This site on dihydroneopterin aldolase poses a mixed chemical problem: greasy helical side chains lie among charged ones, mostly lysines. A binder has to cover the former without leaving the latter stripped of water and short of partners. The binder here is a nanobody.

Target sequence: MMKYWVYVHNFETKCSLGIYPKEKKTPQRVRINVSLEVVATKHEDSIYKVLSYEDIIKIIEIVTSKKHRYLAETVAENIADSCLKLKNTISVSVDLKKPDIIKGGASVGVKIHKVNKNKK

Starting nanobody: QLQLVETGGGLVKPGGSLRLSCVVSGFNVSDYKMAWVRQAPGKELEWVSDIVPRYGLIYYADSVKGRFTISTDNAKNTLYLQMSSLKPEDTAVYYCARAGGLTSDDFAYWGQGTQVTVSS

Here is the predicted structure of the unmutated complex.
């Protein structure tokens, strides 16, 4: 049984999130990294890897397009939980950064890691 | 032929429960974003909840969080809304709707609606 990591790195989009007044007024730029640990069986000439990162992109788009959330953790957790419902998933890491909130180019954000406890 | 048919509405006392069903045909409920949208008399349409069954993504309006549960039964090709702790302000026609795709917020296909009346 082989393990793979399927990922989407540096996905940028606009997301309505945060507690500061300027964050509540307009969506802000976010940068998202997702790494999904997957188990493959009988994968010869399979396109399952391609489908997995397309699913990750769709999940990010759906979650980030929803109404305002106060916590970056909420957005990251929604992405992570949805990714873990994809077939043959073991674990996921989600990193969400707010690159524009701090003057001078510093990024702040959250990184979470979740394990699919029933699929080890 | 694409069809959405809501059932399960009726008259219920405050604090009561109802389960709405939407039987769909012409597509698989699991392949699309599905929603419940309601319209109280003389009011605008109010989005209640949506689900993307493929990704397990579920969202609720703040006014119904903790009281309503959206779900699907893929074998019966049916969308559900379990409503509990009903209030008079939940009185409305409830519509089942399907988006054009997984990431679309445009609900292009609608049922005829089912009336829910919450009254003493």
């Amino acid at each position: 049984m082989m393990k793979y990591w399927v990922y989407v790195h540096n996905f940028e989009t606009k997301c309505s999130l945060g507690i500061y007044p300027k964050e509540k007024k307009t969506p802000q730029r976010v940068r998202i990294n997702v790494s999904l640990e997957v188990v493959a069986t009988k994968h010869e000439d399979s396109i399952y890897k391609v489908l997995s990162y397309e699913d990750i992109i769709k999940i990010i788009e759906i979650v980030t397009s929803k109404k305002h959330r106060y916590l970056a953790e909420t957005v990251a957790e929604n992405i992570a939980d949805s990714c873990l419902k994809l077939k043959n998933t073991i674990s996921v890491s989600v990193d969400l950064k707010k690159p524009d909130i701090i003057k001078g180019g510093a990024s702040v954000g959250v990184k979470i890691h979740k394990v699919n406890k029933n699929k080890k | 032929q694409l069809q959405l048919v809501e059932t399960g509405g009726g008259l219920v006392k405050p604090g009561g429960s109802l389960r709405l069903s939407c039987v769909v045909s012409g597509f698989n409920v699991s392949d699309y974003k599905m929603a419940w949208v309601r319209q109280a008399p003389g009011k605008e349409l109010e989005w209640v909840s949506d689900i993307v069954p493929r990704y397990g993504l579920i969202y609720y309006a703040d006014s119904v969080k903790g009281r309503f549960t959206i779900s699907t039964d893929n074998a019966k090709n049916t969308l559900y809304l379990q409503m509990s702790s009903l209030k008079p302000e939940d009185t409305a026609v409830y519509y089942c709707a399907r988006a054009g795709g997984l990431t679309s917020d445009d609900f292009a296909y609608w049922g005829q609606g089912t009336q829910v009346t919450v009254s003493s």

All structures and binding outcomes here are computed predictions, not measurements. Numbering runs sequentially along each chain, without an antibody scheme, and residues belong to the binder unless marked as the target's. Each mutant is made from and compared with the reference, the best design so far.

In CDR2, G56 grazes target K85 and Y59 rests on target K66, while T103 in CDR3 meets target K58 and I62. Had the binder carried G56Y, Y59I and T103S, would it hold the target more firmly?

Prediction: No, less firmly. The mutant has no reliable bound structure. Smaller side chains at 59 and 103 may cover less of the target, but the swaps cannot be judged separately.

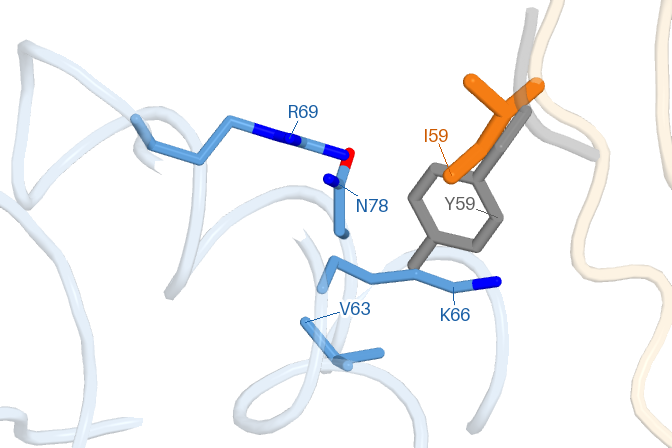
Y59I near target V63, K66, R69 and N78, with the old side chain gray, the new one orange and target residues blue. Throughout, dashed lines are the polar contacts of just the one model drawn; a bond that most other predictions lack is treated as absent in the text.

R54 in CDR2 forms a salt bridge with target D55. Its neighbor Y55 hydrogen-bonds to the same aspartate and lies against target K58, I59, I62 and L86, while G56 skims target K85. Do R54N, Y55F and G56T weaken or strengthen binding?

Prediction: They weaken it. The new contacts are uncertain, though removing both a positive charge and a hydroxyl plausibly leaves target D55 without its partners.

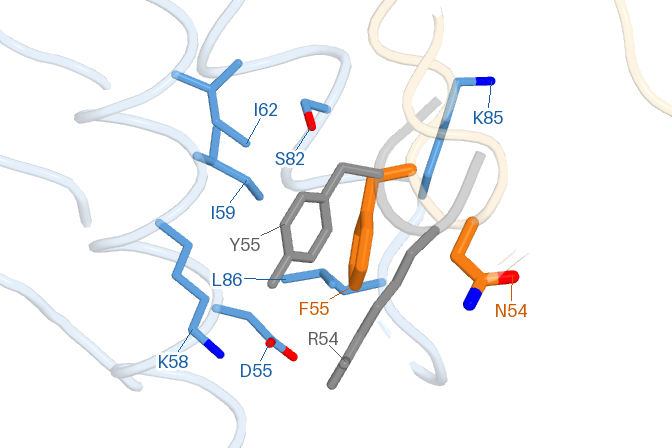
Y55F and R54N laid onto the reference pose, with target D55, K58, I59, I62, S82, K85 and L86.

V52 in CDR2 joins Y55 on target I62, and Y59 leans on target K66. Would the mutant with V52L, Y55R and Y59W bind less well than the reference?

Prediction: Yes, less well. It cannot be placed on the target with confidence. Arginine may bring an unwelcome charge to a greasy patch, and the other swaps add bulk that may not fit.

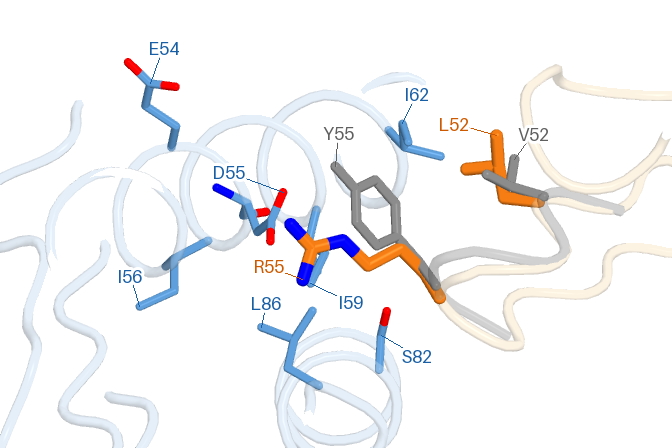
Y55R and V52L laid onto the reference pose, with target E54, D55, I56, I59, I62, S82 and L86.

D50 in CDR2 pairs with the charge of target K66, whereas I58 in CDR2 and G100 in CDR3 make no lasting contact. Do D50E, I58T and G100K weaken binding?

Prediction: No, they strengthen it, and all three enter the reference. E50 keeps the salt bridge, while T58 and K100 stay off the target, so the contacts do not explain the gain.

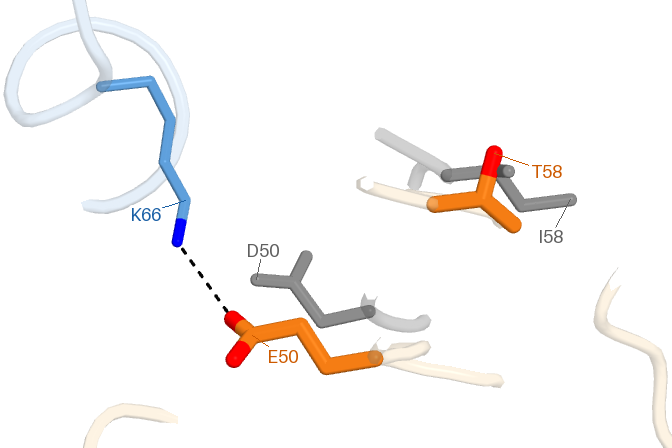
D50E and I58T, with target K66.

E50 now pairs with target K66, Y55 sits among target D55, I59, I62 and L86, and T103 touches target K58 and I62. Would E50D, Y55I and T103L make the binder better?

Prediction: Probably not; it looks far worse. No dependable complex emerges. Aspartate has already made the salt bridge from position 50, so the lost tyrosine ring and hydroxyl are a likelier cause, though unproven.

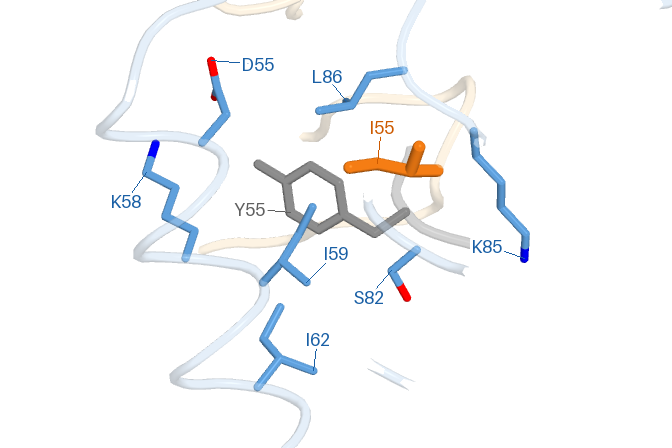
Y55I, with target D55, K58, I59, I62, S82, K85 and L86.

Target K66 is held by the charge of E50 and the ring of Y59, which also reaches target I62. With E50Q and Y59I, would the binder hold on more firmly?

Prediction: No, far less firmly. Its placement is unresolved. Glutamine is neutral and isoleucine lacks a flat face, so the pair may give up both ways of holding a lysine, by its charged tip and by its hydrocarbon stem.

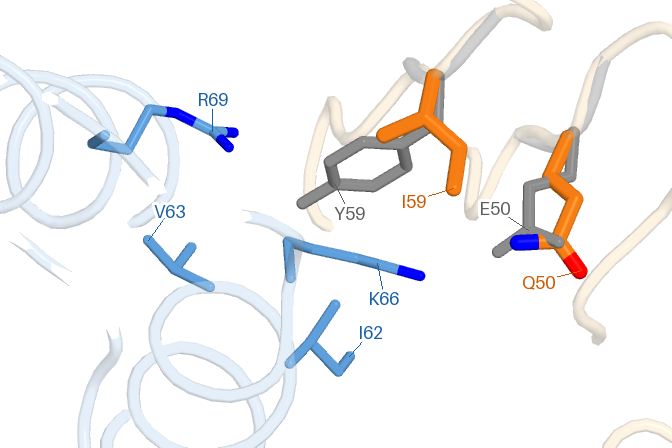
Y59I and E50Q laid onto the reference pose, with target I62, V63, K66 and R69.

Y55 and T103 both press against target K58 and I62, from different loops. Do Y55W and T103L weaken or strengthen binding?

Prediction: They weaken it greatly. There is no trustworthy structure to inspect. Both replacements are larger and greasier, which suggests that added hydrophobic bulk cannot stand in for shape and hydrogen bonding.

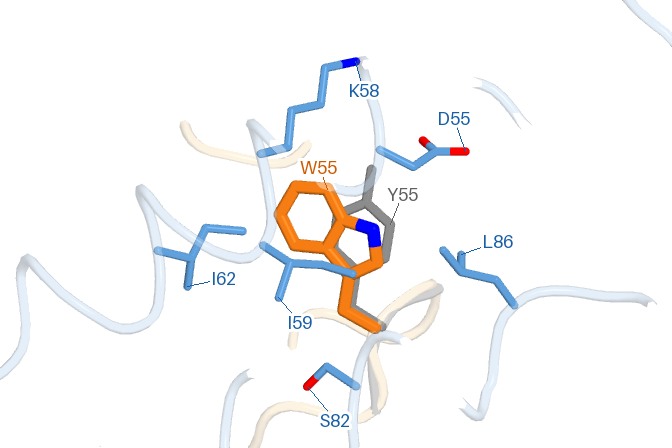
Y55W laid onto the reference pose, with target D55, K58, I59, I62, S82 and L86.

V52, L57 and Y59 of CDR2 gather around target I62, with L57 also touching target V63 and S82, and Y59 target K66. Would the mutant with V52Y, L57D and Y59E bind less well?

Prediction: Yes, much less well. The model settles on no clear arrangement. Despite the nearby lysines, acids are probably costly to bury against this nonpolar surface, and tyrosine may overfill the valine's space.

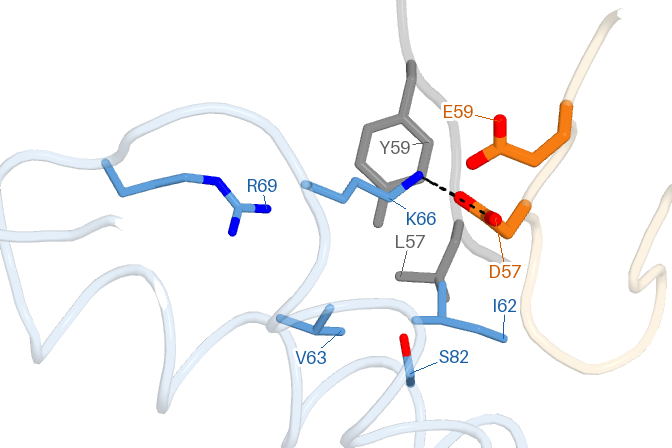
L57D and Y59E, with target I62, V63, K66, R69 and S82.

V52 touches target I62, R54 pairs with target D55, and G56 brushes target K85. Do V52L, R54Y and G56E weaken binding?

Prediction: Yes, severely. The bound geometry is uncertain. Tyrosine cannot replace the arginine's salt bridge, and larger residues at 52 and 56 may crowd the loop.

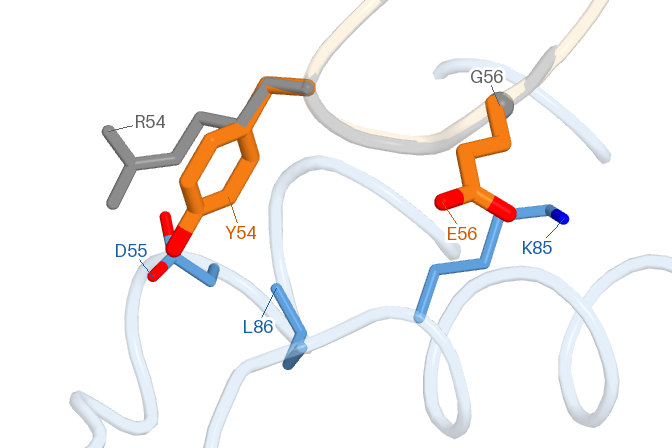
R54Y and G56E laid onto the reference pose, with target D55, K85 and L86.

F107 in CDR3 has no persistent contact with the target. Would F107Y, which adds only a hydroxyl, make the binder better?

Prediction: Probably, yes, and by a wide margin, so it becomes the reference. Y107 also stays off the target, but contacts shift elsewhere. G56 gains a backbone hydrogen bond with target K85, Y59 hydrogen-bonds to target N78, and L102 settles on target I62, while T103 leaves target K58. The hydroxyl may act indirectly, by adjusting how CDR3 sits and hence how the nanobody meets the site.

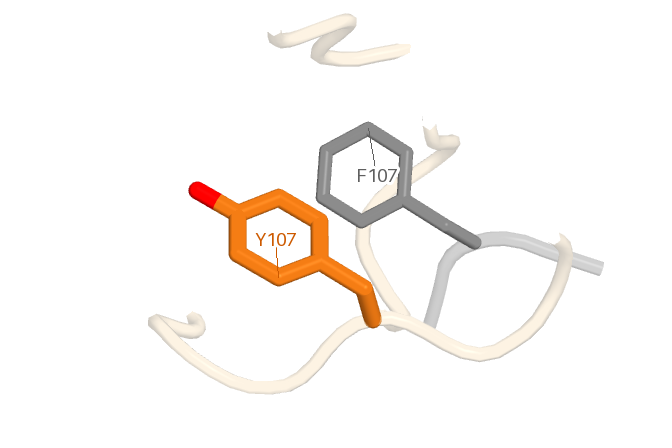
F107Y, with no target residue close enough to be drawn.

R54 still offers its positive charge to target D55. Had the binder carried R54E alone, would it hold the target more firmly?

Prediction: No, less firmly. E54 puts a negative charge beside target D55, so the likely cause is an attraction turned into a repulsion. Even on a lysine-rich surface, the nearest charge seems to count most.

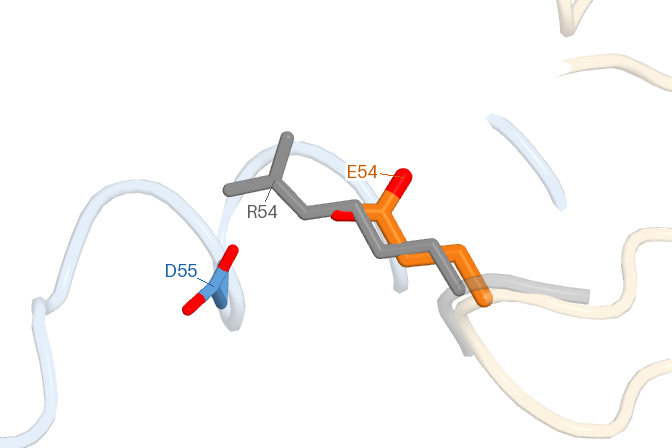
R54E, with target D55.

E50 makes a salt bridge with target K66. Does E50W weaken or strengthen binding?

Prediction: It weakens it sharply. W50 lies against target I62 and K66, Y59 reaches target K67, and K33 in CDR1 is no longer near the like charge of target K66. However, the salt bridge is gone, as is the hydrogen bond from Y59 to target N78. The extra packing apparently cannot repay those polar losses.

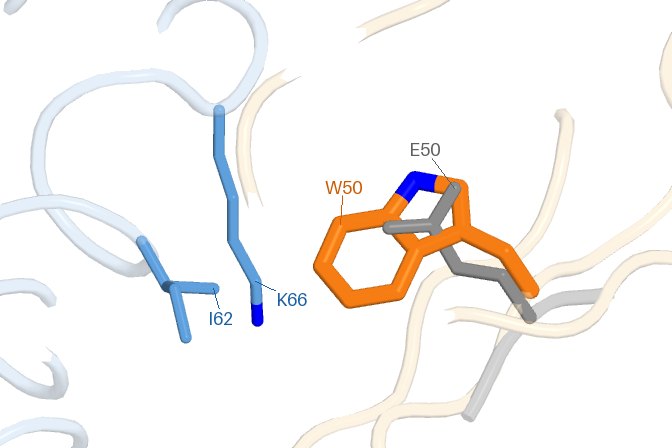
E50W, with target I62 and K66.

Y55 nestles among target K58, I59, I62 and L86, hydrogen-bonds to target D55 and has a backbone hydrogen bond with target S82. Would the Y55A mutant bind less well than the reference?

Prediction: Yes, far less well. No convincing complex remains. This lone swap isolates the tyrosine side chain, which probably anchors the interface by covering nonpolar surface and satisfying an acid at once.

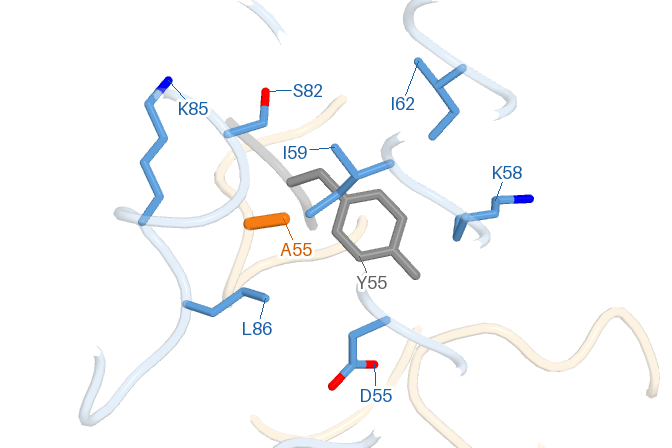
Y55A, with target D55, K58, I59, I62, S82, K85 and L86.

R54 and Y55 both engage target D55, and T103 now rests on target E61, I62 and S65. Do R54N, Y55W and T103K weaken binding?

Prediction: Yes, greatly. The new contacts cannot be read reliably. Any attraction between K103 and target E61 seems insufficient when the arginine's charge and the tyrosine's hydroxyl are both missing.

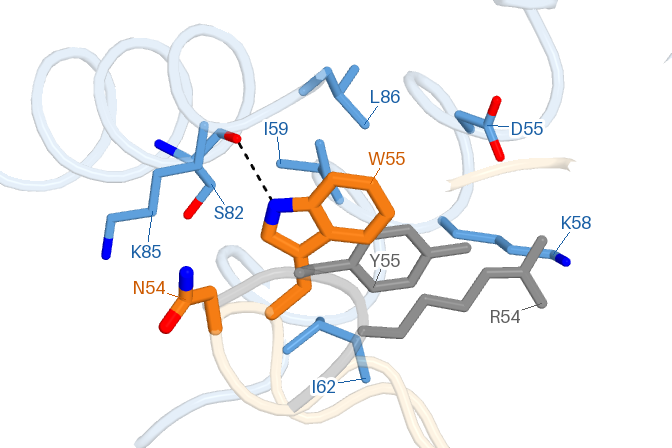
Y55W and R54N, with target D55, K58, I59, I62, S82, K85 and L86.

R54 pairs with target D55, G56 has its backbone bond with target K85, and L57 covers target I62, V63 and S82. Would R54K, G56Y and L57I make the binder better?

Prediction: Probably not; it looks worse. K54 hardly reaches target D55, Y56 leans on target K85 without the backbone bond, and I57 misses target V63. Y59 also loses its bond to target N78. Keeping charge or greasiness may not suffice when reach and branching change.

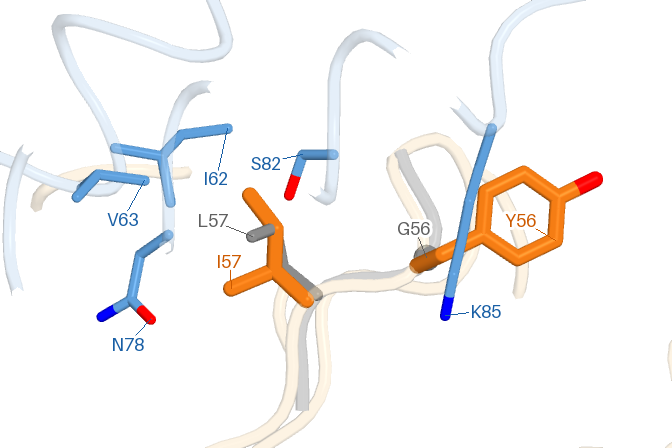
L57I and G56Y, with target I62, V63, N78, S82 and K85.

The charge of R54 and the hydroxyl of Y55 hold target D55, while G56 bonds with target K85. With R54Q, Y55F and G56E, would the binder grip more firmly?

Prediction: No, far less firmly. F55 keeps the ring's packing, and E56 keeps the backbone bond while resting on target K85. But Q54 only grazes target D55, and the hydrogen bonds to target D55, S82 and N78 disappear. Packing without this polar network appears to be too little.

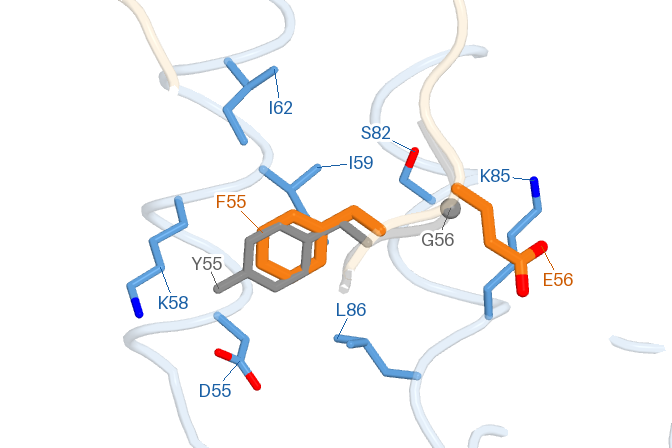
Y55F and G56E, with target D55, K58, I59, I62, S82, K85 and L86.

E50 pairs with target K66, G56 bonds with target K85, and L57 lies across target I62, V63 and S82. Do E50D, G56E and L57N weaken or strengthen binding?

Prediction: They weaken it substantially. D50 keeps its salt bridge, E56 forms one with target K85, N57 hydrogen-bonds to target S82, and Y59 meets target R69. Yet the leucine's packing is lost, R54 parts from target D55, Y59 loses its bond to target N78, and T103 leaves target I62. The new polar contacts probably come at the cost of the overall fit.

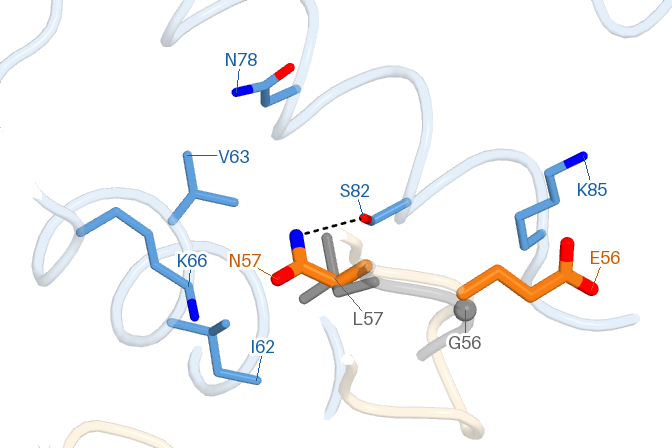
L57N and G56E, with target I62, V63, K66, N78, S82 and K85.

V52 sits against target I62, and R54 bridges to target D55. Would the mutant with V52E and R54G bind less well than the reference?

Prediction: Yes, much less well. Its position on the target is in doubt. A charge facing isoleucine, a missing salt bridge and a floppier loop could each contribute.

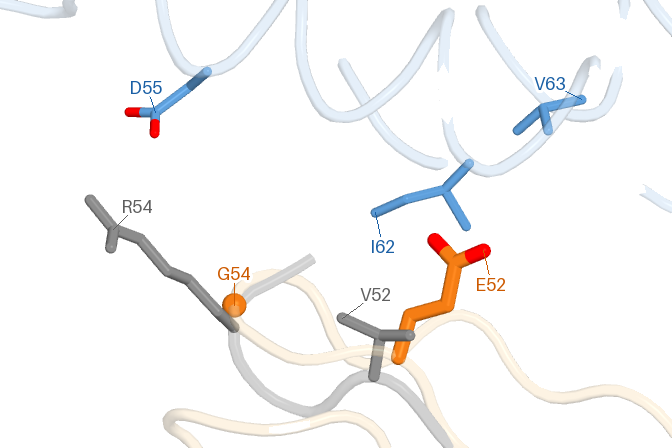
V52E and R54G laid onto the reference pose, with target D55, I62 and V63.

E50 holds target K66, while P53 in CDR2 makes no sustained contact. Do E50D and P53A weaken binding?

Prediction: No, they strengthen it, and both are kept. D50 retains the salt bridge and A53 stays off the target. The only new encounter brings framework K65 near the like charge of target K67, which does not explain a gain. Removing proline may let the loop relax, but neither swap is tested alone.

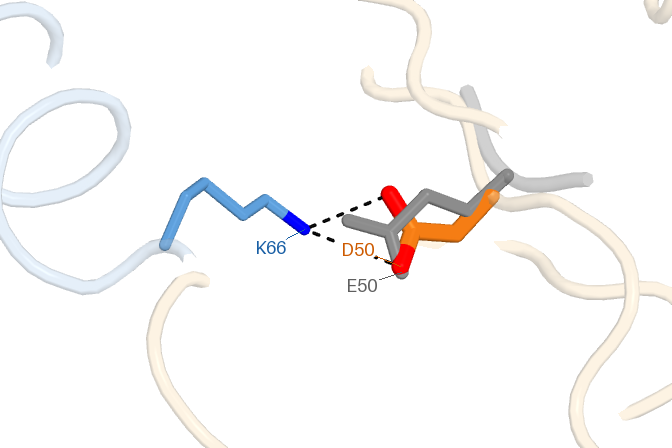
E50D, with target K66.

This last mutant is the best overall and is predicted to bind far better than the start. It carries P53A, I58T, G100K and F107Y, with position 50 back at aspartate.

Final nanobody: QLQLVETGGGLVKPGGSLRLSCVVSGFNVSDYKMAWVRQAPGKELEWVSDIVARYGLTYYADSVKGRFTISTDNAKNTLYLQMSSLKPEDTAVYYCARAKGLTSDDYAYWGQGTQVTVSS

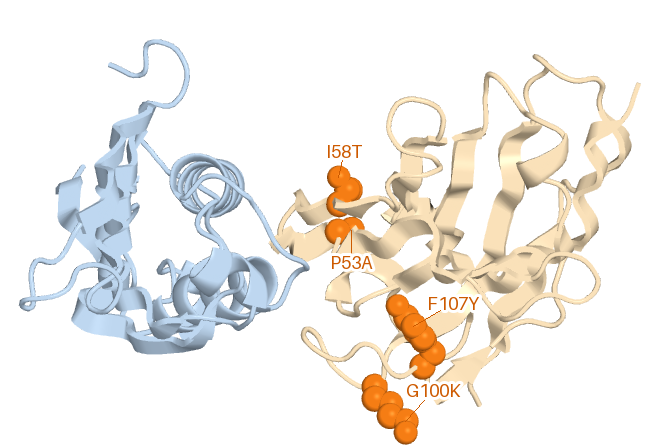
The whole final complex, with the target pale blue, the binder pale orange and side chains that differ from the start as orange spheres.

The predictions favor a binder whose CDR2 fits closely around target I62. Tyrosine at 55 is central, with a ring for target I59, I62 and L86 and a hydroxyl for target D55. Opposite charges flank it: arginine at 54 for target D55, and either acid at 50 for target K66. Framework D62 also pairs with target K67, though no swap tests it.

On the weaker evidence of combined swaps, the predictions also favor nonpolar valine at 52 and leucine at 57, glycine at 56 beside target K85, and tyrosine at 59 for target K66 and N78. In CDR3, L102 and a small T103 complete the cover over target I62, apparently helped from a distance by tyrosine at 107.

They disfavor replacing Y55, reversing the charge at 54, trading the acid at 50 for bulk, and putting polar side chains at 52 or 57. The predicted gains come from keeping the chemistry of the direct contacts while varying loop residues that make no steady contact themselves.